The target is the DNA-binding domain of 6-O-methylguanine DNA methyltransferase from Planctomycetota.

Target sequence: MLTEFQLKMENAVLGLRPGEVVSFGDIAAAAGRPAAARAAGRMLSQSMDTLPWWRVVYSDGQLPPCNPSVQAERLAEEGVQLAAFRVVRSPLGRFKK

Starting minibinder sequence: SRLVAPEDVARVAAEFAREKGLDELAAHLERMPDVAGPMTPEKAFQIVRDIFSSYGLPEKGEQAVARLREFVRSQ

The predicted pose of the binder on its target:
Amino acid sequence: MLTEFQLKMENAVLGLRPGEVVSFGDIAAAAGRPAAARAAGRMLSQSMDTLPWWRVVYSDGQLPPCNPSVQAERLAEEGVQLAAFRVVRSPLGRFKK
Amino acid sequence: SRLVAPEDVARVAAEFAREKGLDELAAHLERMPDVAGPMTPEKAFQIVRDIFSSYGLPEKGEQAVARLREFVRSQ
């Protein structure tokens, strides 16, 4: 059974739109525990079939070392600008502008 | 077929990276256990290649993969 915190994190990720990129810390903060970024990472690693996991990266834009080429490709299709495996600019979210 | 633990992938590849003075790349690889589950060796090789290539070091990436391949065979 999922905790209230875990459900809030899932809902925050499900609410991300194409081209919206946020950090693991942003997801944890949206769920009420801004210091719990590692918990967001663990949740996403266990829910890759059901959540738009590719829209979540580290706060400096670096892609996590889990399917980084797939993630970069999906982000590029959504209009996200990357340099190597680091988000530089996205239409929405933390890296807007 | 059998899977490799992300902790082992990170350890082997990051040890190689640190031997070459690539501490930032090693730290990147060491994040793998927080975001990845058990994976096929072929998937692990591809991730390691991709990351080394993103740092401009595809030849060192192949060397890291060779080390990881030997680790997998020794299991």
């Amino acid at each position: 059974m999922l905790t209230e915190f875990q459900l809030k994190m899932e809902n925050a990720v499900l609410g991300l739109r194409p081209g919206e990129v946020v950090s693991f810390g942003d997801i944890a903060a949206a769920a009420g525990r801004p210091a719990a970024a590692r918990a967001a990472g663990r949740m996403l690693s266990q829910s890759m079939d059901t959540l738009p996991w590719w829209r979540v990266v580290y706060s400096d834009g670096q892609l996590p070392p889990c399917n980084p080429s797939v993630q970069a490709e999906r982000l590029a299709e959504e209009g996200v600008q990357l340099a190597a495996f680091r988000v530089v600019r996205s239409p929405l979210g933390r890296f807007k502008k | 077929s059998r899977l490799v633990a992300p902790e082992d992938v990170a350890r082997v590849a990051a040890e190689f990276a640190r031997e070459k003075g690539l501490d930032e790349l090693a730290a990147h690889l060491e994040r793998m256990p927080d975001v990845a589950g058990p994976m096929t060796p072929e998937k692990a090789f591809q991730i390691v290649r991709d990351i080394f290539s993103s740092y401009g070091l595809p030849e060192k990436g192949e060397q890291a993969v060779a080390r990881l391949r030997e680790f997998v065979r020794s299991q």

All structures and outcomes described here are computed predictions, not experimental measurements.

## Design 1

With H28N and I47F, predicted binding is weakened relative to the parent sequence (the best so far, initially the starting binder). In the parent, binder H28 on helix 2 lies against target Q62 and P65 and hydrogen-bonds to Q62 and the L63 backbone. Binder I47 on helix 3 meets target P65 and P68. The variant cannot be placed reliably, and either substitution could be responsible.

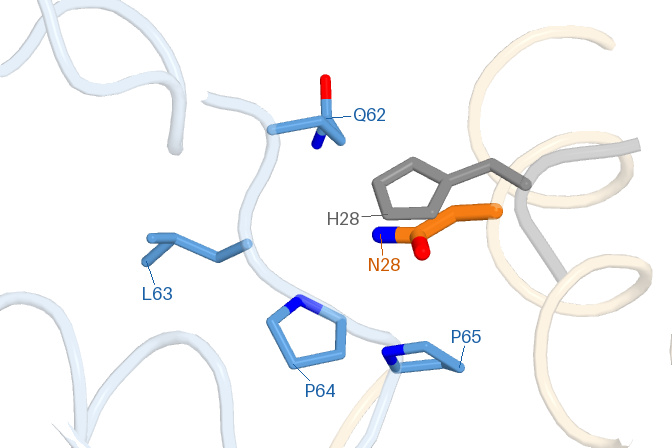
H28N is shown with target Q62, L63, P64 and P65 (old side chain gray, new orange, target residues blue). These views use one predicted model apiece and draw its polar contacts as dashes; the text goes by what most predictions agree on, which may be fewer bonds.

## Design 2

Carrying R31Y and S54R, the binder is predicted to bind far less readily. In the parent, R31 on helix 2 touches target Y58 and P65 and hydrogen-bonds to Q62, while S54 on helix 3 rests against target A84 and F85. No dependable binding mode emerges, possibly because tyrosine cannot reproduce the polar contact or because arginine crowds position 54.

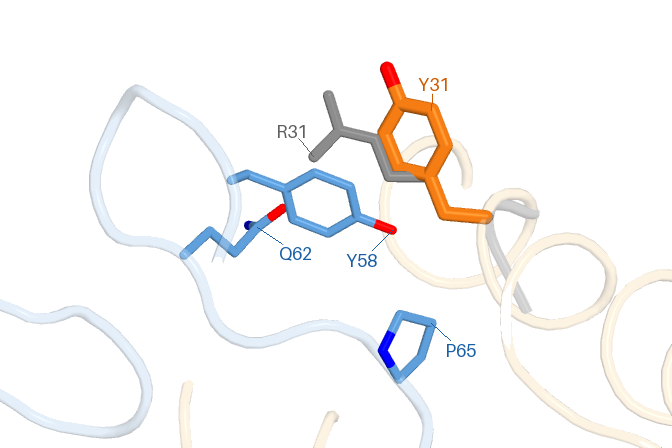
R31Y is superimposed on the parent pose beside target Y58, Q62 and P65.

## Design 3

K43I and I51G give a binder modelled as far looser than the parent sequence. On helix 3, they remove the amine that can hydrogen-bond to target N67 and the hydrocarbon side chain that covers target P65. Glycine may also destabilize the helix, but the variant's placement is too uncertain to tell.

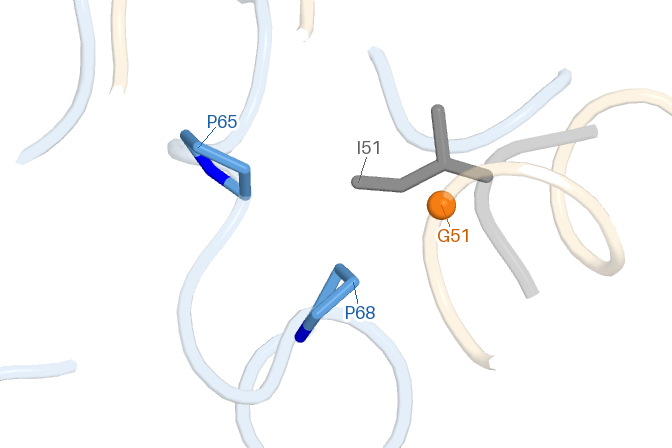
I51G is shown with target P65 and P68.

## Design 4

Relative to the parent sequence, M32V and I47W weaken the predicted association. Binder V32 on helix 2 keeps methionine's contact with target P65. Binder W47 trades isoleucine's nonpolar contacts with target P65 and P68 for contact with C66 and a hydrogen bond to the P65 backbone. Binder H28 also leaves target Q62 and gains P68 and F85, so the bulky indole may be rearranging its surroundings.

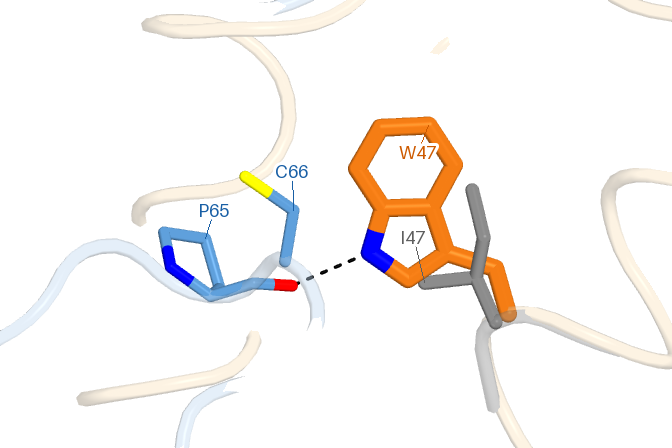
I47W is shown with target P65 and C66, with the parent binder superimposed on the new pose.

## Design 5

For the M32R and I47T variant, computed binding is far weaker than that of the parent sequence. Both original side chains lie against target P65, and the variant has no reliable pose. A charge and a hydroxyl probably suit this nonpolar ring poorly, although their effects are not separated.

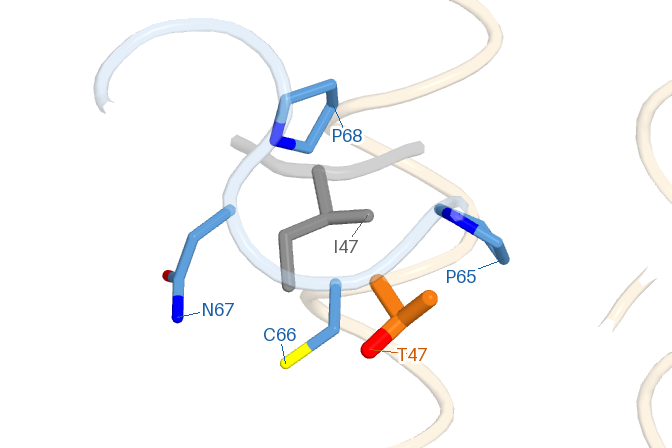
I47T is shown with target P65, C66, N67 and P68.

## Design 6

With D34Q and I47Y, predicted binding is greatly weakened. Neutral glutamine cannot form the salt bridge that binder D34 on helix 2 makes with target R38, and tyrosine adds bulk where binder I47 meets target P65 and P68. Either could matter, as the model does not settle on a complex.

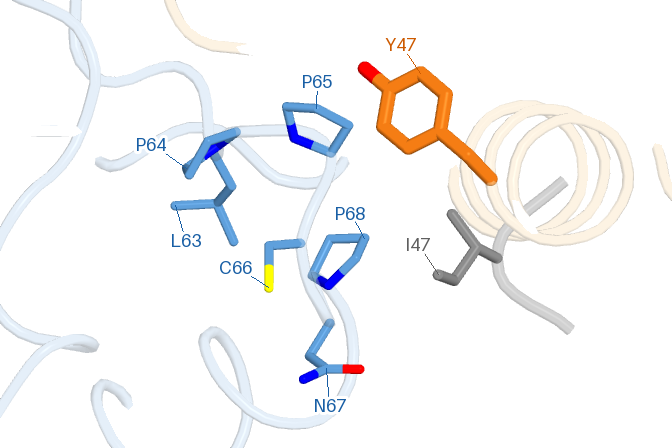
I47Y is shown with target residues L63 through P68.

## Design 7

Carrying L25V and I51L, the binder is predicted to bind far more readily, and it becomes the parent sequence. Binder position 25 on helix 2 has no persistent target contact before or after. Binder L51 keeps target P65 and also reaches P68, suggesting that leucine's shape fits these prolines better, though V25 may contribute indirectly.

The pose also shifts. Binder H28 gains target P68 and F85 but loses its hydrogen bond to Q62. Binder R31 leaves target P65 and gains a backbone hydrogen bond to Y58, and the salt bridge from binder D34 to target R38 is lost.

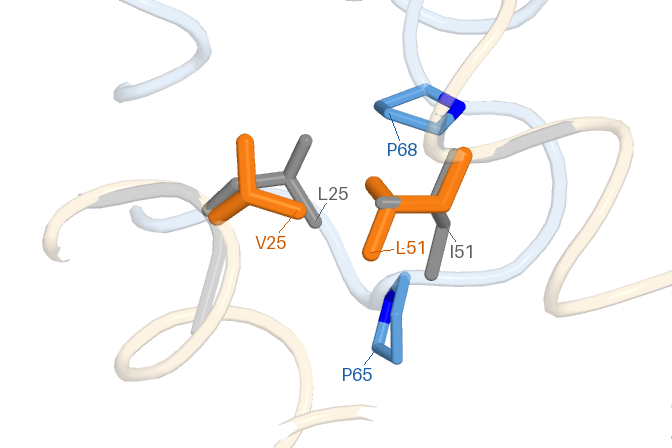
I51L and L25V are shown with target P65 and P68, with the previous binder superimposed on the new pose.

## Design 8

Relative to the new parent sequence, V35A and L51R greatly weaken the predicted association. In this parent, V35 on helix 2 sits against target F24, G41 and Y58. Alanine may underfill that largely aromatic patch, while arginine brings a long, charged side chain to the site facing target P65 and P68. No trustworthy pose is available to distinguish these explanations.

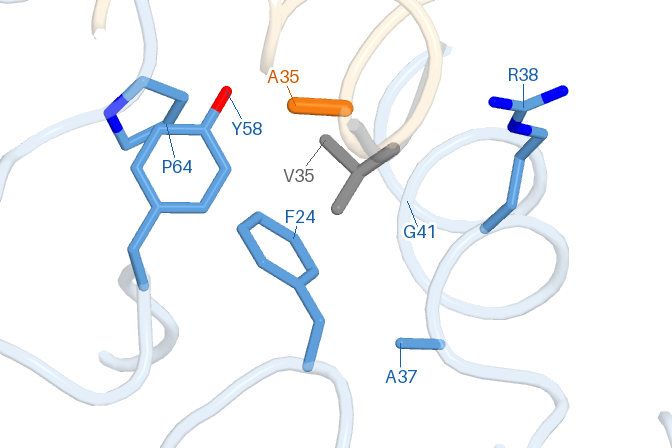
V35A is shown with target F24, A37, R38, G41, Y58 and P64.

## Design 9

D34M and V35E yield a binder expected to be far looser than the parent sequence. Binder position 34 only grazes target R38 and Y58 with either side chain. Binder E35 stays against target F24 and Y58 but loses G41. The cost of shedding water from a carboxylate beside aromatic rings is a plausible cause.

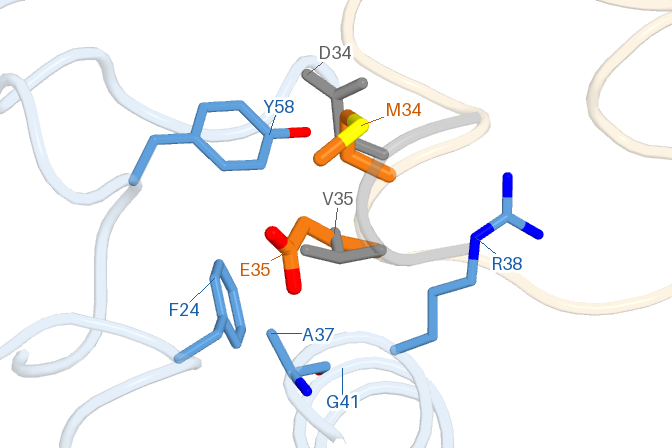
V35E and D34M are shown with target F24, A37, R38, G41 and Y58.

## Design 10

For the P33N and Y55A variant, modelled binding is far weaker than that of the parent sequence. Binder P33 on helix 2 makes a backbone hydrogen bond to target R38, and binder Y55 on helix 3 leans on target F85. Neither replacement maintains a target contact. Proline may hold the backbone in position, and alanine is probably too short to replace an aromatic ring.

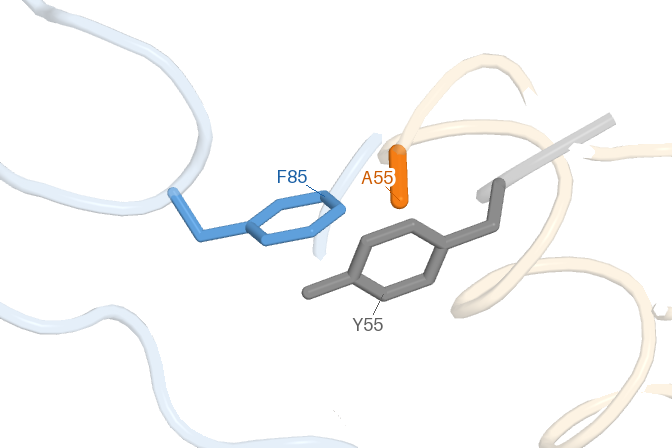
Y55A is shown with target F85.

## Design 11

With R31K and D50S, predicted binding is greatly weakened. Binder K31 preserves arginine's contacts with target Y58 and its salt bridge with D60, and no longer sits near the like charge of target R86. However, it loses target Q62, which now hydrogen-bonds to binder H28. Binder S50 hydrogen-bonds to the backbone of target N67, the residue that aspartate rested against. The loss of arginine's branched hydrogen-bonding group may matter, but these modest changes do not fully explain so large a drop.

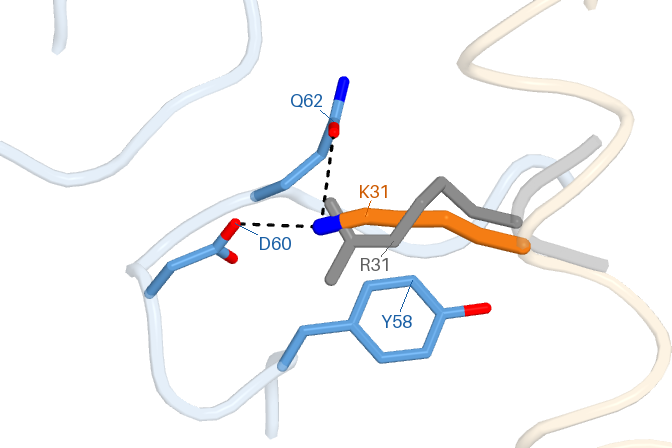
R31K is shown with target Y58, D60 and Q62.

## Design 12

Carrying H28F and L51Y, the binder is predicted to bind far less readily. Phenylalanine lacks the ring nitrogens that let binder H28 hydrogen-bond to the target L63 backbone, and tyrosine may be too large for leucine's place against target P65 and P68. Both explanations are tentative, since the variant's pose is unresolved.

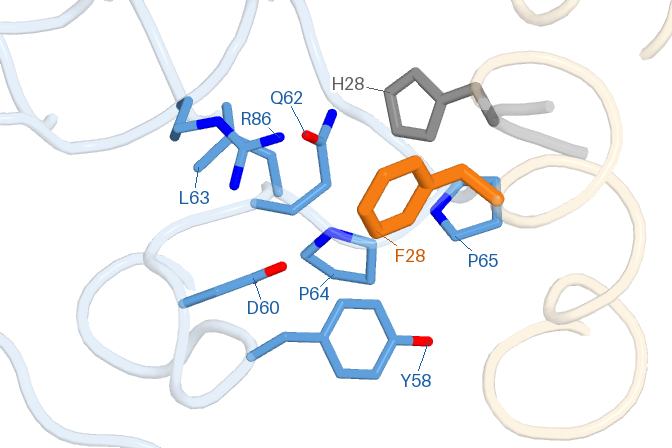
H28F is shown with target Y58, D60, Q62, L63, P64, P65 and R86.

## Design 13

V25I and M32I give a binder modelled as about as tight as the parent sequence, which is retained. Binder position 25 still has no lasting target contact, and I32 meets target P65 as methionine does. New polar contacts with target R38, R42 and S45 bring no evident net gain.

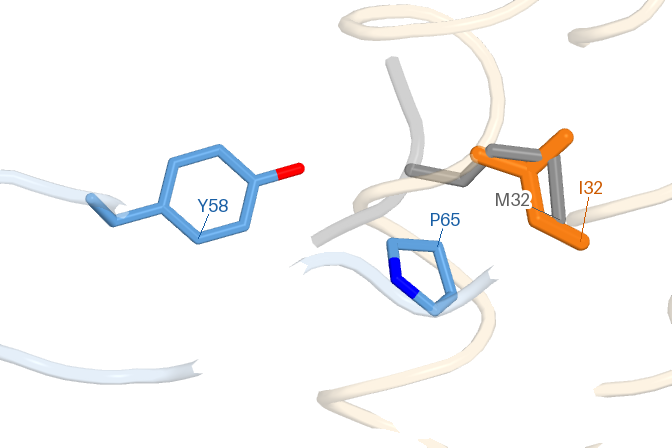
M32I is shown with target Y58 and P65.

## Design 14

Relative to the parent sequence, V35I and D50N strengthen the predicted association, and both are carried forward. Binder I35 keeps target F24 and Y58 but not G41. Binder N50 only brushes target C66 and N67, where aspartate had firmer contact with N67. A larger hydrophobic side chain or the removal of a charge could help, but the contacts alone do not account for the gain.

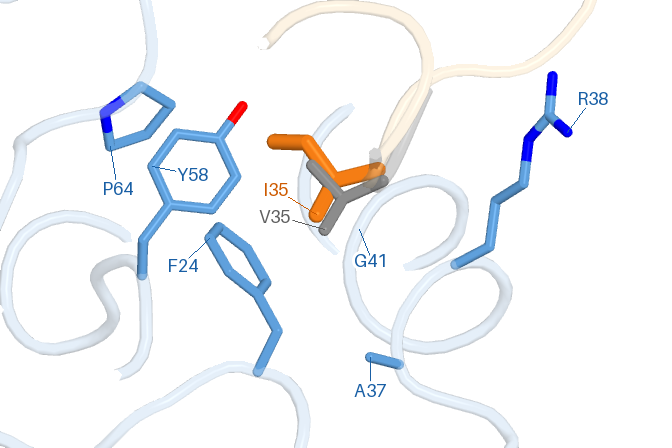
V35I is shown with target F24, A37, R38, G41, Y58 and P64.

## Design 15

For the M32L and I47G variant, computed binding is stronger than that of the parent sequence, which it replaces. Binder L32 retains target P65, whereas G47 gives up isoleucine's contact with target C66 and only skims P65. Binder N50 and S54 now settle against target N67 and S69, respectively. Removing the side chain at 47 may let helix 3 sit closer, though leucine could equally supply the benefit.

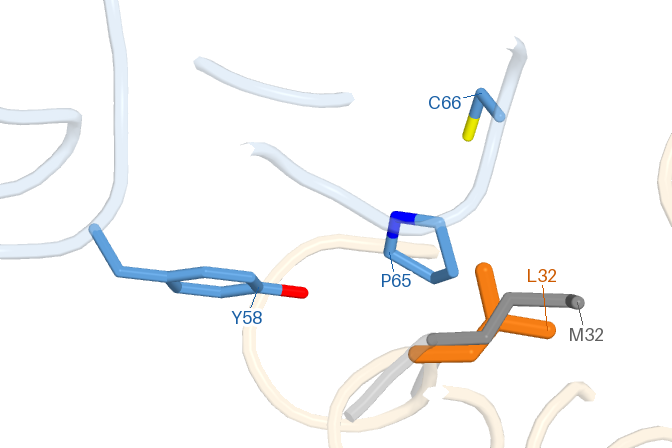
M32L is shown with target Y58, P65 and C66.

## Design 16

With H28F and L51S, predicted binding is greatly weakened, and the parent sequence stands. Phenylalanine again cannot make histidine's hydrogen bond to the target L63 backbone, and serine offers little nonpolar surface to target P65 and P68. No reliable complex is obtained. Because H28F is only tested alongside a change at 51, its own cost is unknown.

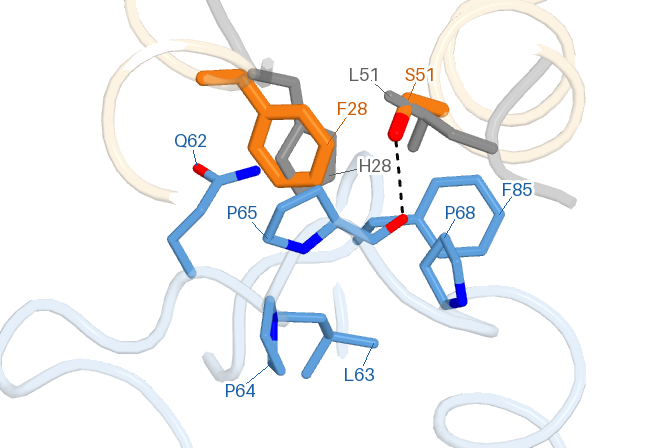
H28F and L51S are shown with target Q62, L63, P64, P65, P68 and F85.

## Final sequence and interface preferences

Design 15 ranks best overall, with predicted binding far stronger than that of the starting binder and a confidently modelled interface. It carries L25V, M32L, V35I, I47G, D50N and I51L.

Final sequence: SRLVAPEDVARVAAEFAREKGLDEVAAHLERLPDIAGPMTPEKAFQGVRNLFSSYGLPEKGEQAVARLREFVRSQ

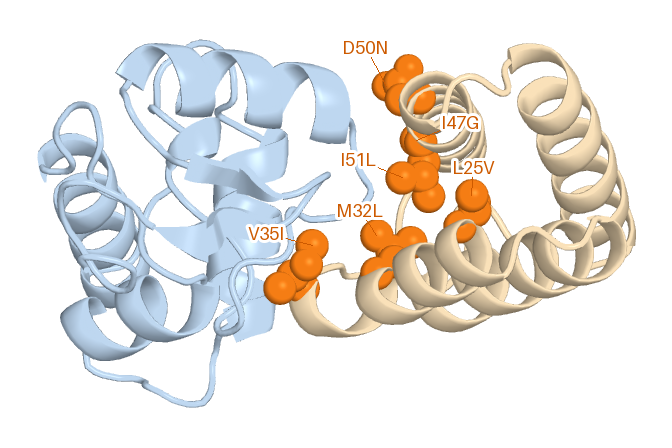
The final complex is shown with the target pale blue, the binder pale orange and side chains that differ from the start as orange spheres.

Because substitutions come in pairs, preferences at single positions are inferred. The predictions favor medium-sized aliphatic side chains on the target's nonpolar surfaces: binder L51 against target P65 and P68, binder L32 against target P65 (methionine and isoleucine also appear tolerated), and binder I35 against target F24 and Y58.

Around these, they favor keeping binder H28, whose ring touches both prolines and hydrogen-bonds to the target L63 backbone, and binder R31, which engages target Y58, D60 and Q62. Binder P33 and E7 hold target R38 through a backbone hydrogen bond and a salt bridge, respectively. On helix 3, the preferred combination is glycine at 47, neutral N50 against target N67, small S54 hydrogen-bonded to target S69, and aromatic Y55 against target F85.

The predictions disfavor designs with a charge at binder position 32, 35 or 51, an aromatic ring at 47 or 51, a much smaller side chain at 35, 51 or 55, or a replacement for H28 or R31.